The target is methionine--tRNA ligase.

Target sequence: MDYITIDEFSKVKLVVGKVIDVQDHPNADRLYILKVDLGNEVRQIVSGIKQWYKKEELLNKKIIIVYNLQPKNFRGVESQGMLLAAEDGNGNLSLLTVDRDIKEGSFVH

Starting nanobody, numbered sequentially along the chain: QLQLVESGGGLVQAGGSMRLSCAASRNFVTYAVGWHRQAPGKQRELVAKIQVSGTDYADSVKGRFTISRDNTKNTVYLQMNSLKVEDTAVYYCAAEASVMLIEYWGQGTQVTVSS

Co-folded model of the target and the binder:
């Protein structure tokens, strides 16, 4: 077991976001480009979840975002963070969300 | 980290068959997994891809190559039939995570098709 300290975990900044737009990636058939509202800003997130989620399922969904992830370009489109998902090892993937209603931009810890 | 190890390459006569294996250090069933090849002096090209949603092939190998997976062994295969001299290349396995979008590559395995 490789443990981390609470200080190490605290370096990862997680926030609640609301998906307000979903577009197909023009250069990658398995990727979406999401616009995610964090309350005080909107982030663009590239993610490969198309095989599990239709656009209408994602729209208005609250998800958990790694806020302080270094931006990265994916086939010509910048991604400004990363969503969180769970996988069961059997091909199923499920997005993390909030159990009760809470505003976009809320910190996750 | 995901580690990928290719095996099964070697020398084969034209018209023959060969199966390549890409073994992963852990479960990668949700990854997009592809076989790429690079012949001397040429650019690397994708020849076959497998995802949860299905498979896809380059036109040059359709009907001759089949990509498949065995999730119990964390392994993706490339069955190559009716091999041609132009199939000679180093074959690489690559896998891309669906959420992290990190791409992992194996070391490659040489396939040589003699006439």
């Amino acid at each position: 077991m490789d443990y981390i300290t609470i200080d190490e975990f605290s370096k990862v900044k997680l926030v609640v976001g609301k998906v307000i737009d979903v577009q197909d990636h023009p250069n990658a058939d398995r990727l979406y480009i999401l616009k995610v509202d964090l309350g005080n800003e909107v982030r663009q997130i590239v993610s490969g979840i198309k095989q599990w989620y239709k656009k209408e399922e994602l729209l208005n969904k609250k998800i958990i975002i790694v806020y302080n992830l270094q931006p990265k370009n994916f086939r010509g489109v910048e991604s400004q963070g990363m969503l969180l998902a769970a996988e069961d090892g059997n091909g199923n993937l499920s997005l993390l969300t909030v159990d009760r209603d809470i505003k976009e931009g809320s910190f996750v810890h | 980290q995901l580690q990928l190890v290719e095996s099964g390459g070697g020398l084969v006569q034209a018209g023959g068959s060969m199966r390549l294996s890409c073994a992963a250090s852990r479960n990668f069933v949700t990854y997009a997994v592809g076989w790429h090849r690079q012949a001397p002096g040429k650019q690397r090209e994708l020849v076959a891809k497998i995802q949860v949603s299905g498979t896809d092939y380059a036109d040059s190998v359709k009907g001759r190559f089949t990509i498949s997976r065995d999730n119990t062994k964390n392994t993706v295969y490339l069955q190559m039939n009716s091999l041609k001299v132009e199939d000679t290349a180093v074959y690489y396995c690559a896998a891309e995570a669906s959420v992290m979008l990190i791409e992992y590559w194996g070391q490659g395995t040489q396939v040589t098709v003699s006439s």

The structures and binding effects described here, however plausible, are computed rather than measured.

For the L101G variant, we'd expect weaker binding than the starting design's. In CDR3, Leu101 rests against the target's Leu31, Val46 and Phe74, whereas glycine only grazes Phe74, probably leaving this hydrophobic patch uncovered. The start remains the working design.

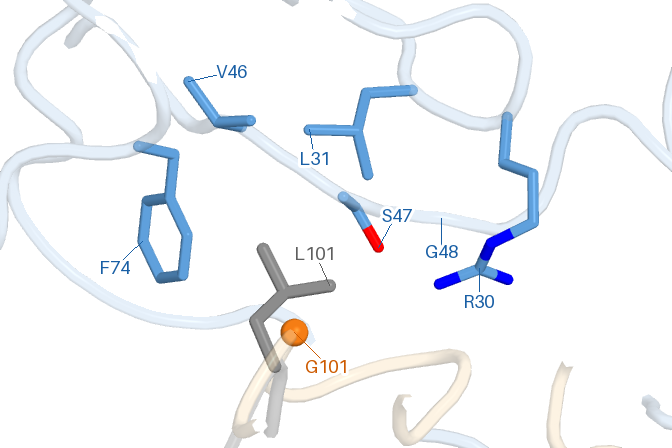
L101G near the target's Leu31, Val46 and Phe74, with the old side chain gray, the new residue orange and target residues blue. In every panel, a dashed line is a polar contact in that particular model; only those that persist from model to model count as bonds in the text.

For binding to the target, A32L is predicted to be beneficial. Both side chains at this CDR1 position touch the target's Arg30, but leucine may cover more of the arginine's aliphatic stem. Leu32 enters the working design.

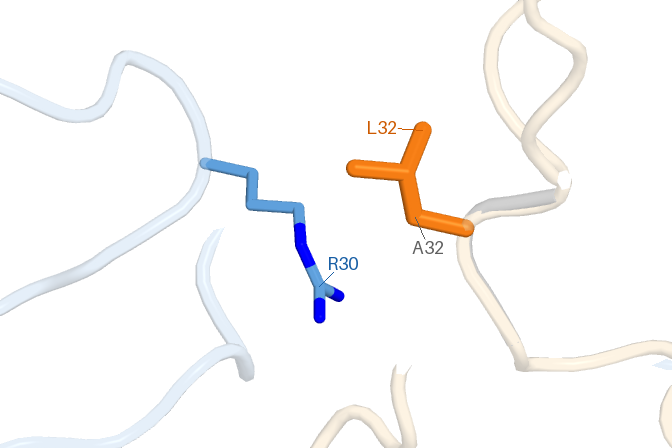
A32L beside the target's Arg30.

The next step is N27D/S53Y: modelled binding worsens sharply. Beforehand, Asn27 in CDR1 hydrogen-bonds to the target's Gly89 backbone, and Ser53 in CDR2 to the target's Gln51. The variant cannot be placed reliably, so contacts cannot show which edit is responsible. Both are dropped.

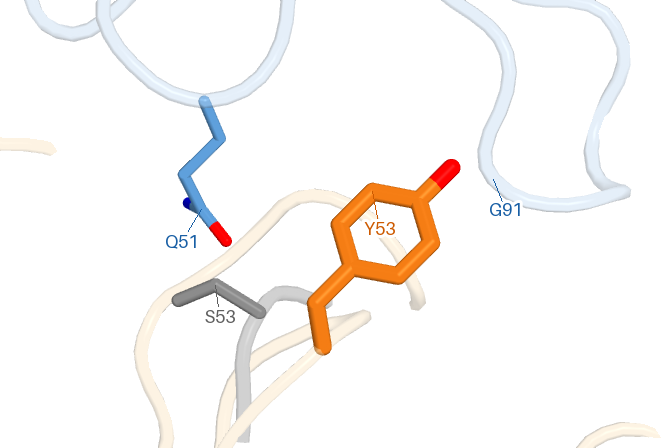
S53Y overlaid on the earlier pose, near the target's Gln51 and Gly91.

If the binder is given V52Q/S98H, it will likely bind far worse. In CDR2, Gln52 trades valine's contact with the target's Trp52 for hydrogen bonds to the target's Gln51 and Gly91. In CDR3, His98 keeps serine's partners, while the binder's Gln51 and Ser53 lose contacts with the target's Gln51. The larger residues may displace CDR2, and neither is kept.

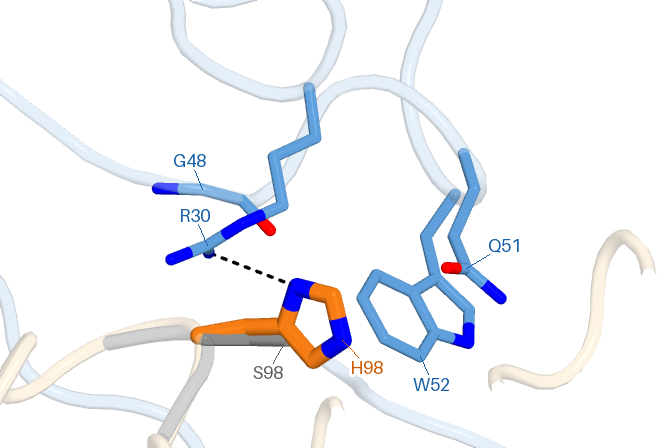
S98H among the target's Arg30, Gly48, Gln51 and Trp52.

With G54D, binding is expected to increase relative to the working design. Gly54 in CDR2 has no stable partner, whereas aspartate forms a salt bridge with the target's Arg30, which also gains a hydrogen bond from the binder's Gln51. This apparently outweighs lost contacts with the target's Gln51 and some newly close like charges. Asp54 is carried forward.

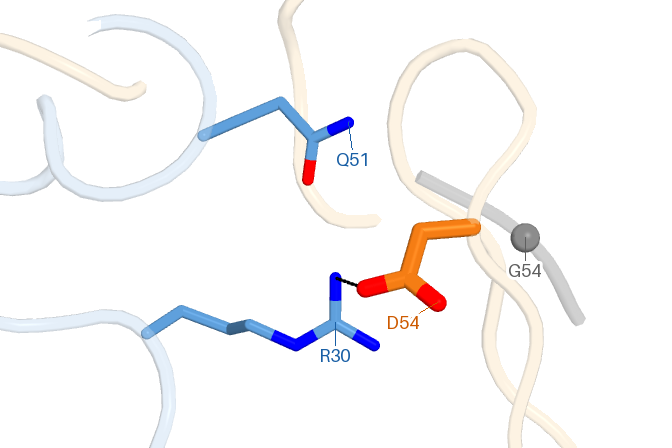
G54D with the target's Arg30 and Gln51.

For N27D/D56I, we'd expect much weaker binding than the working design's. Isoleucine removes a negative charge near the target's Asp29, but aspartate at 27 lacks the amide that can donate a hydrogen bond to the target's Gly89. No dependable pose emerges, and both edits are discarded. N27D is now common to two large losses, though never tested alone.

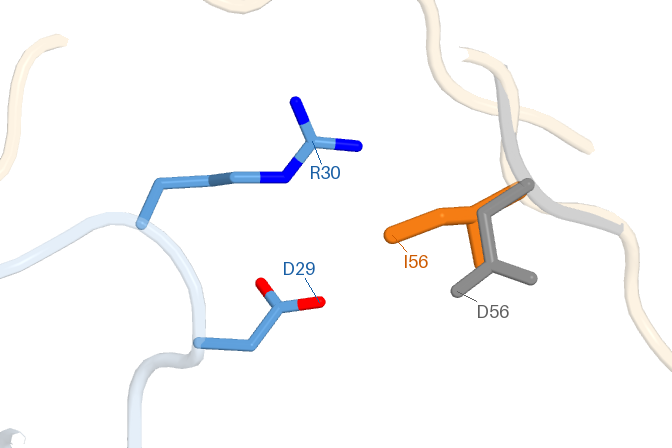
D56I overlaid on the earlier pose, near the target's Asp29 and Arg30.

T30R is predicted to be strongly detrimental to binding. Thr30 in CDR1 nestles among the target's Trp52, Glu87 and Gly91 and hydrogen-bonds to Glu87. Arginine could complement that acid but is perhaps too long for the space, although the variant's placement is uncertain. Thr30 stays.

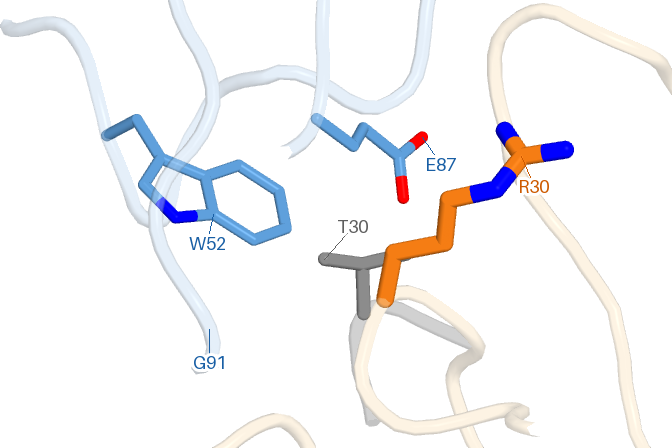
T30R overlaid on the earlier pose, near the target's Trp52, Glu87 and Gly91.

This step concerns the reversion L32A: computed binding worsens. Alanine still touches the target's Arg30, so the difference presumably lies in how much surface is buried. Leu32 is retained.

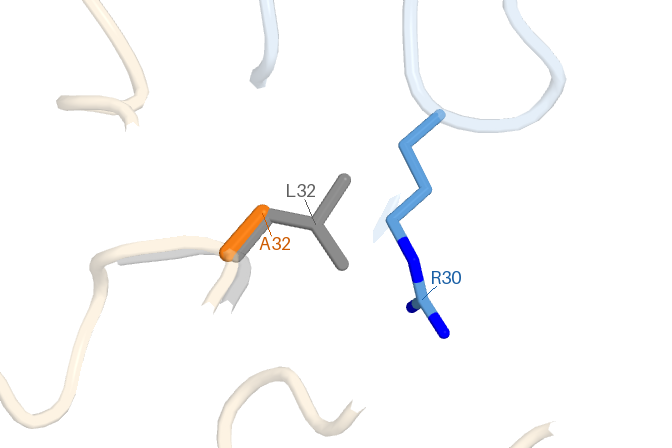
L32A beside the target's Arg30.

Given L101S, the binder will likely bind much worse. Leucine here meets the target's Val46 and Phe74, while serine reaches only Phe74. A small polar side chain seems a poor match for this greasy surface, and Leu101 stays.

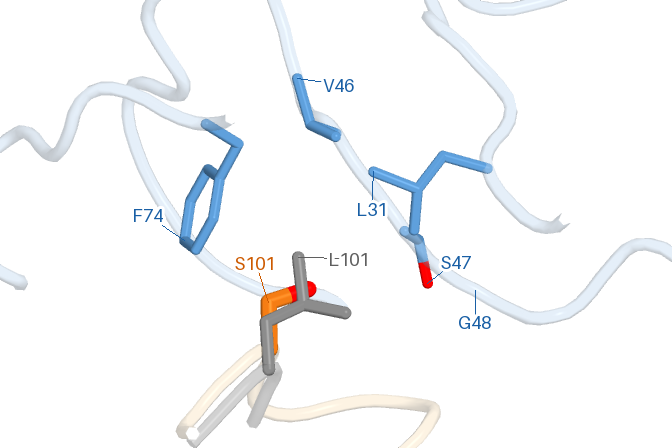
L101S near the target's Leu31, Val46 and Phe74.

Once D54Q/S98T is introduced, binding is expected to decrease. Gln54 touches the target's Arg30 without a salt bridge, and the binder's Asp56 pairs with the arginine instead. Thr98 adds packing against the target's Gly48, Ile49 and Leu93. Either the lost charge or the branched side chain could be the cost, and neither edit is adopted.

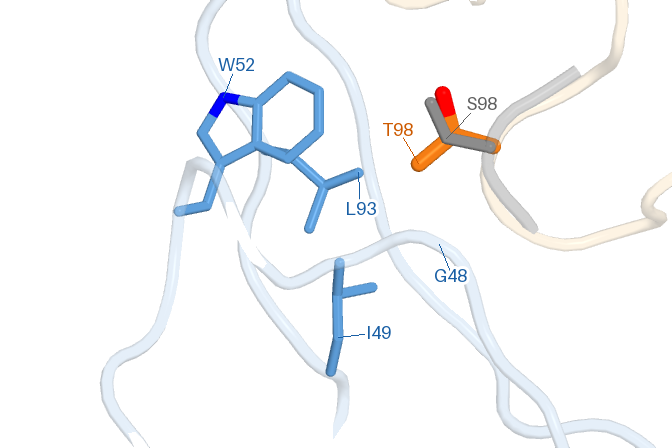
S98T among the target's Gly48, Ile49, Trp52 and Leu93.

For the Q51L variant, we'd expect weaker binding. The binder's Gln51 hydrogen-bonds to the target's Arg30, whereas leucine leans on the target's Gln51. The binder's Asp54 also loses its salt bridge to Arg30, and new bonds to that arginine from Glu96 and Ser98 in CDR3 apparently do not compensate. Glutamine stays.

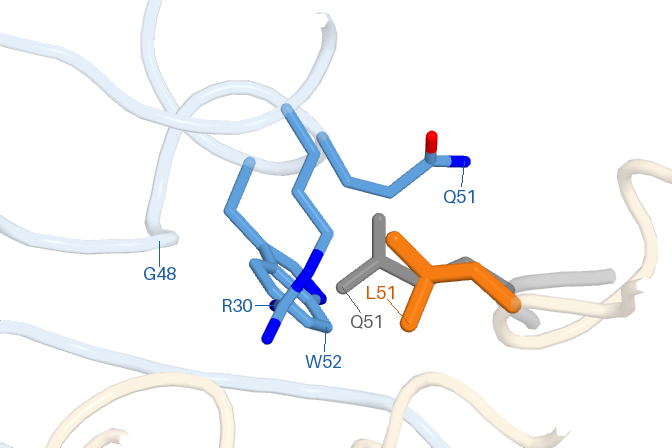
Q51L near the target's Arg30, Gln51 and Trp52.

For binding, V29A is predicted to be roughly neutral. Val29 in CDR1 lies against the target's Gly91, and alanine merely brushes that loop. The contact may matter little, or CDR2's added contacts with the target's Gln51 and Arg30 may offset its loss. The working design keeps Val29.

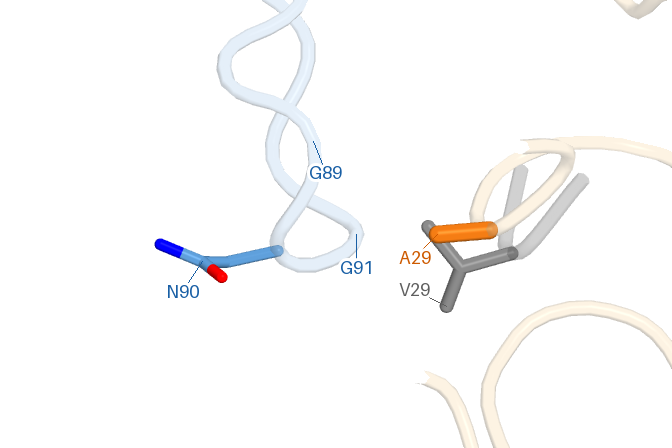
V29A beside the target's Gly89, Asn90 and Gly91.

Here the edit is K49N: modelled binding holds about level. Lys49 in CDR2 forms a salt bridge with the target's Asp29 but also sits near the positive Arg30. Asparagine exchanges both attraction and repulsion for a hydrogen bond to Arg30, plausibly an even trade. Lys49 remains.

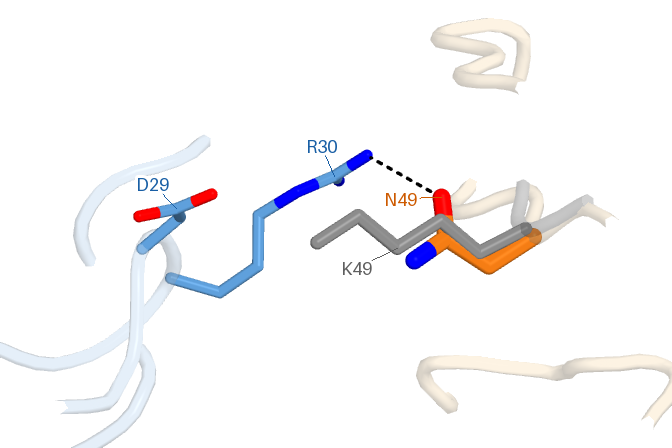
K49N with the target's Asp29 and Arg30.

If the binder receives D56Y/S98F, it will likely bind far worse. Asp56 lies near the target's Asp29, while Ser98 touches the target's Trp52 and bonds backbone to backbone with Gly48. Aromatic rings may crowd these sites, but there is no trustworthy pose to confirm it. Both edits are dropped.

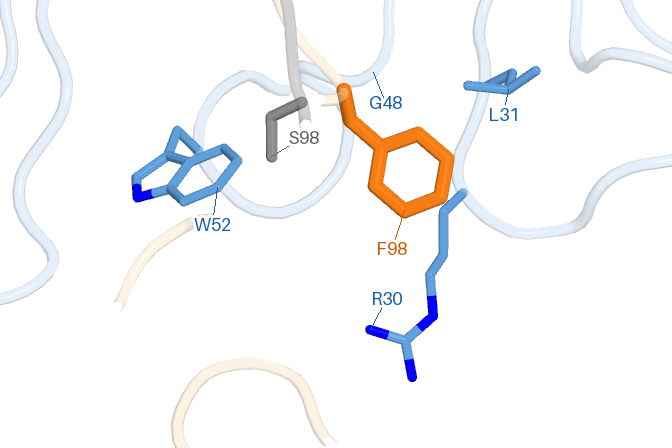
S98F overlaid on the earlier pose, near the target's Arg30, Gly48 and Trp52.

With A97H/S98P in CDR3, binding is expected to increase. Ala97 has no lasting contact, whereas histidine hydrogen-bonds to the target's Glu87. Pro98 preserves the backbone bond to the target's Gly48 and the contact with Trp52, adds packing against Gly48, and may stiffen the loop. Elsewhere, the binder's Asp56 gains a salt bridge to the target's Arg30, and its Glu96 loses one to Arg75. The edits share the credit and join the working design together.

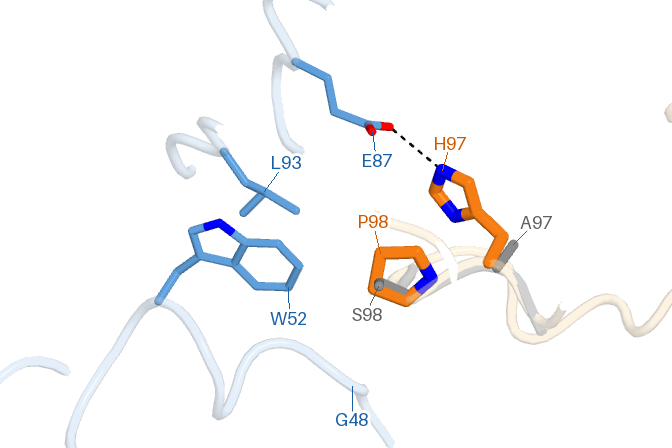
A97H/S98P among the target's Gly48, Trp52, Glu87 and Leu93.

For N27Q/L101W, we'd expect weaker binding than the working design's. Gln27 still touches the target's Gly89 but loses the hydrogen bond. Trp101 keeps the target's Phe74 yet leaves Leu31 and Val46 for a surface including Leu69, Lys72 and Met82, while the binder's Val99 loses its hold on Met82. Either edit could explain the decline, and neither is kept.

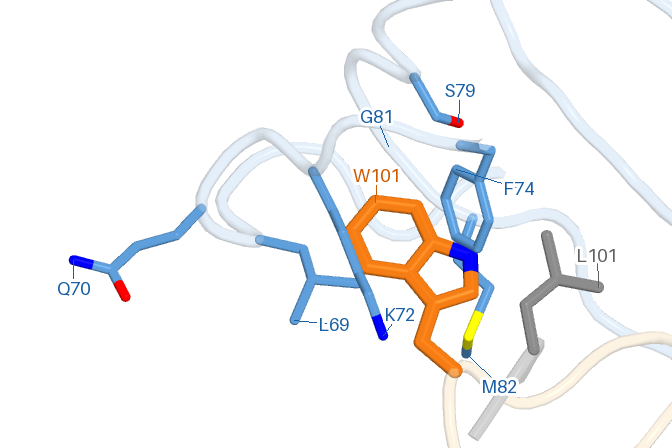
L101W near the target's Leu69, Lys72, Phe74 and Met82.

P98N is predicted to be detrimental to binding. Asparagine retains the backbone bond to the target's Gly48 and the Trp52 contact, and adds a hydrogen bond to Glu87, but gives up packing against Gly48. Proline's fit or rigidity seems worth more than the extra bond, so it stays.

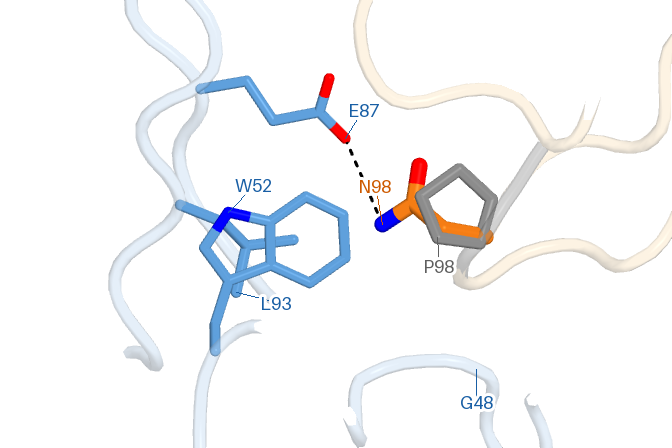
P98N among the target's Gly48, Trp52 and Glu87.

This step tests N27S/Q51H: computed binding worsens greatly. Ser27 keeps the hydrogen bond to the target's Gly89 but not the packing. His51 touches the target's Arg30 without glutamine's hydrogen bond, and the binder's Asp56 loses its salt bridge there. A disturbed polar network may contribute, though the edits' effects cannot be separated. Both are dropped.

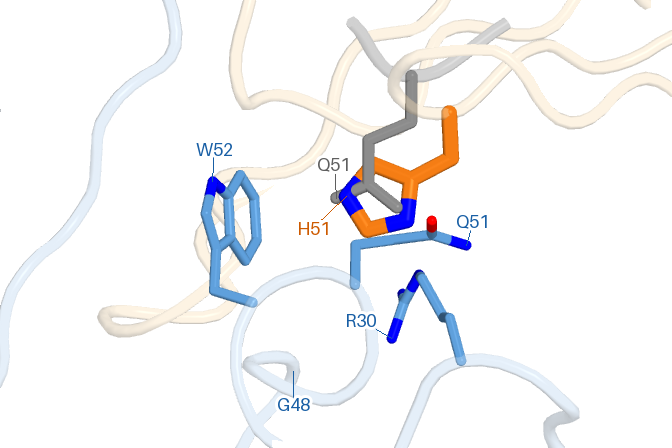
Q51H near the target's Arg30, Gln51 and Trp52.

The best design overall carries A32L/G54D/A97H/S98P and is predicted to bind far better than the start, with a confidently modelled interface.

Final sequence: QLQLVESGGGLVQAGGSMRLSCAASRNFVTYLVGWHRQAPGKQRELVAKIQVSDTDYADSVKGRFTISRDNTKNTVYLQMNSLKVEDTAVYYCAAEHPVMLIEYWGQGTQVTVSS

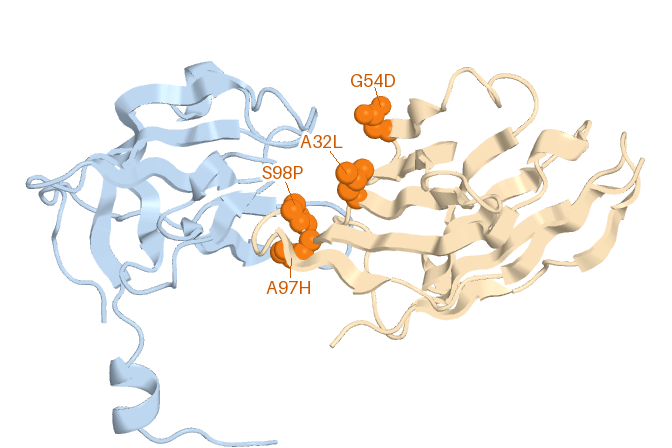
The final complex, with the target pale blue, the binder pale orange and the A32L/G54D/A97H/S98P side chains as orange spheres.

The predictions favor a binder that surrounds the target's Arg30 with leucine at 32 for packing, glutamine at 51 for hydrogen bonding and aspartate at 54 for charge pairing. In CDR3, they favor leucine at 101 on the target's Leu31, Val46 and Phe74, and the His97 and Pro98 pair against its Glu87, Gly48 and Trp52. In CDR1, the compact Thr30 is preferred, and probably Asn27, which is only ever edited alongside another position. Binder positions 29 and 49 tolerate alanine and asparagine, respectively. The predictions argue against small or polar residues at 101, arginine at 30, leucine at 51 and, on the evidence of paired edits only, aromatic rings at 98.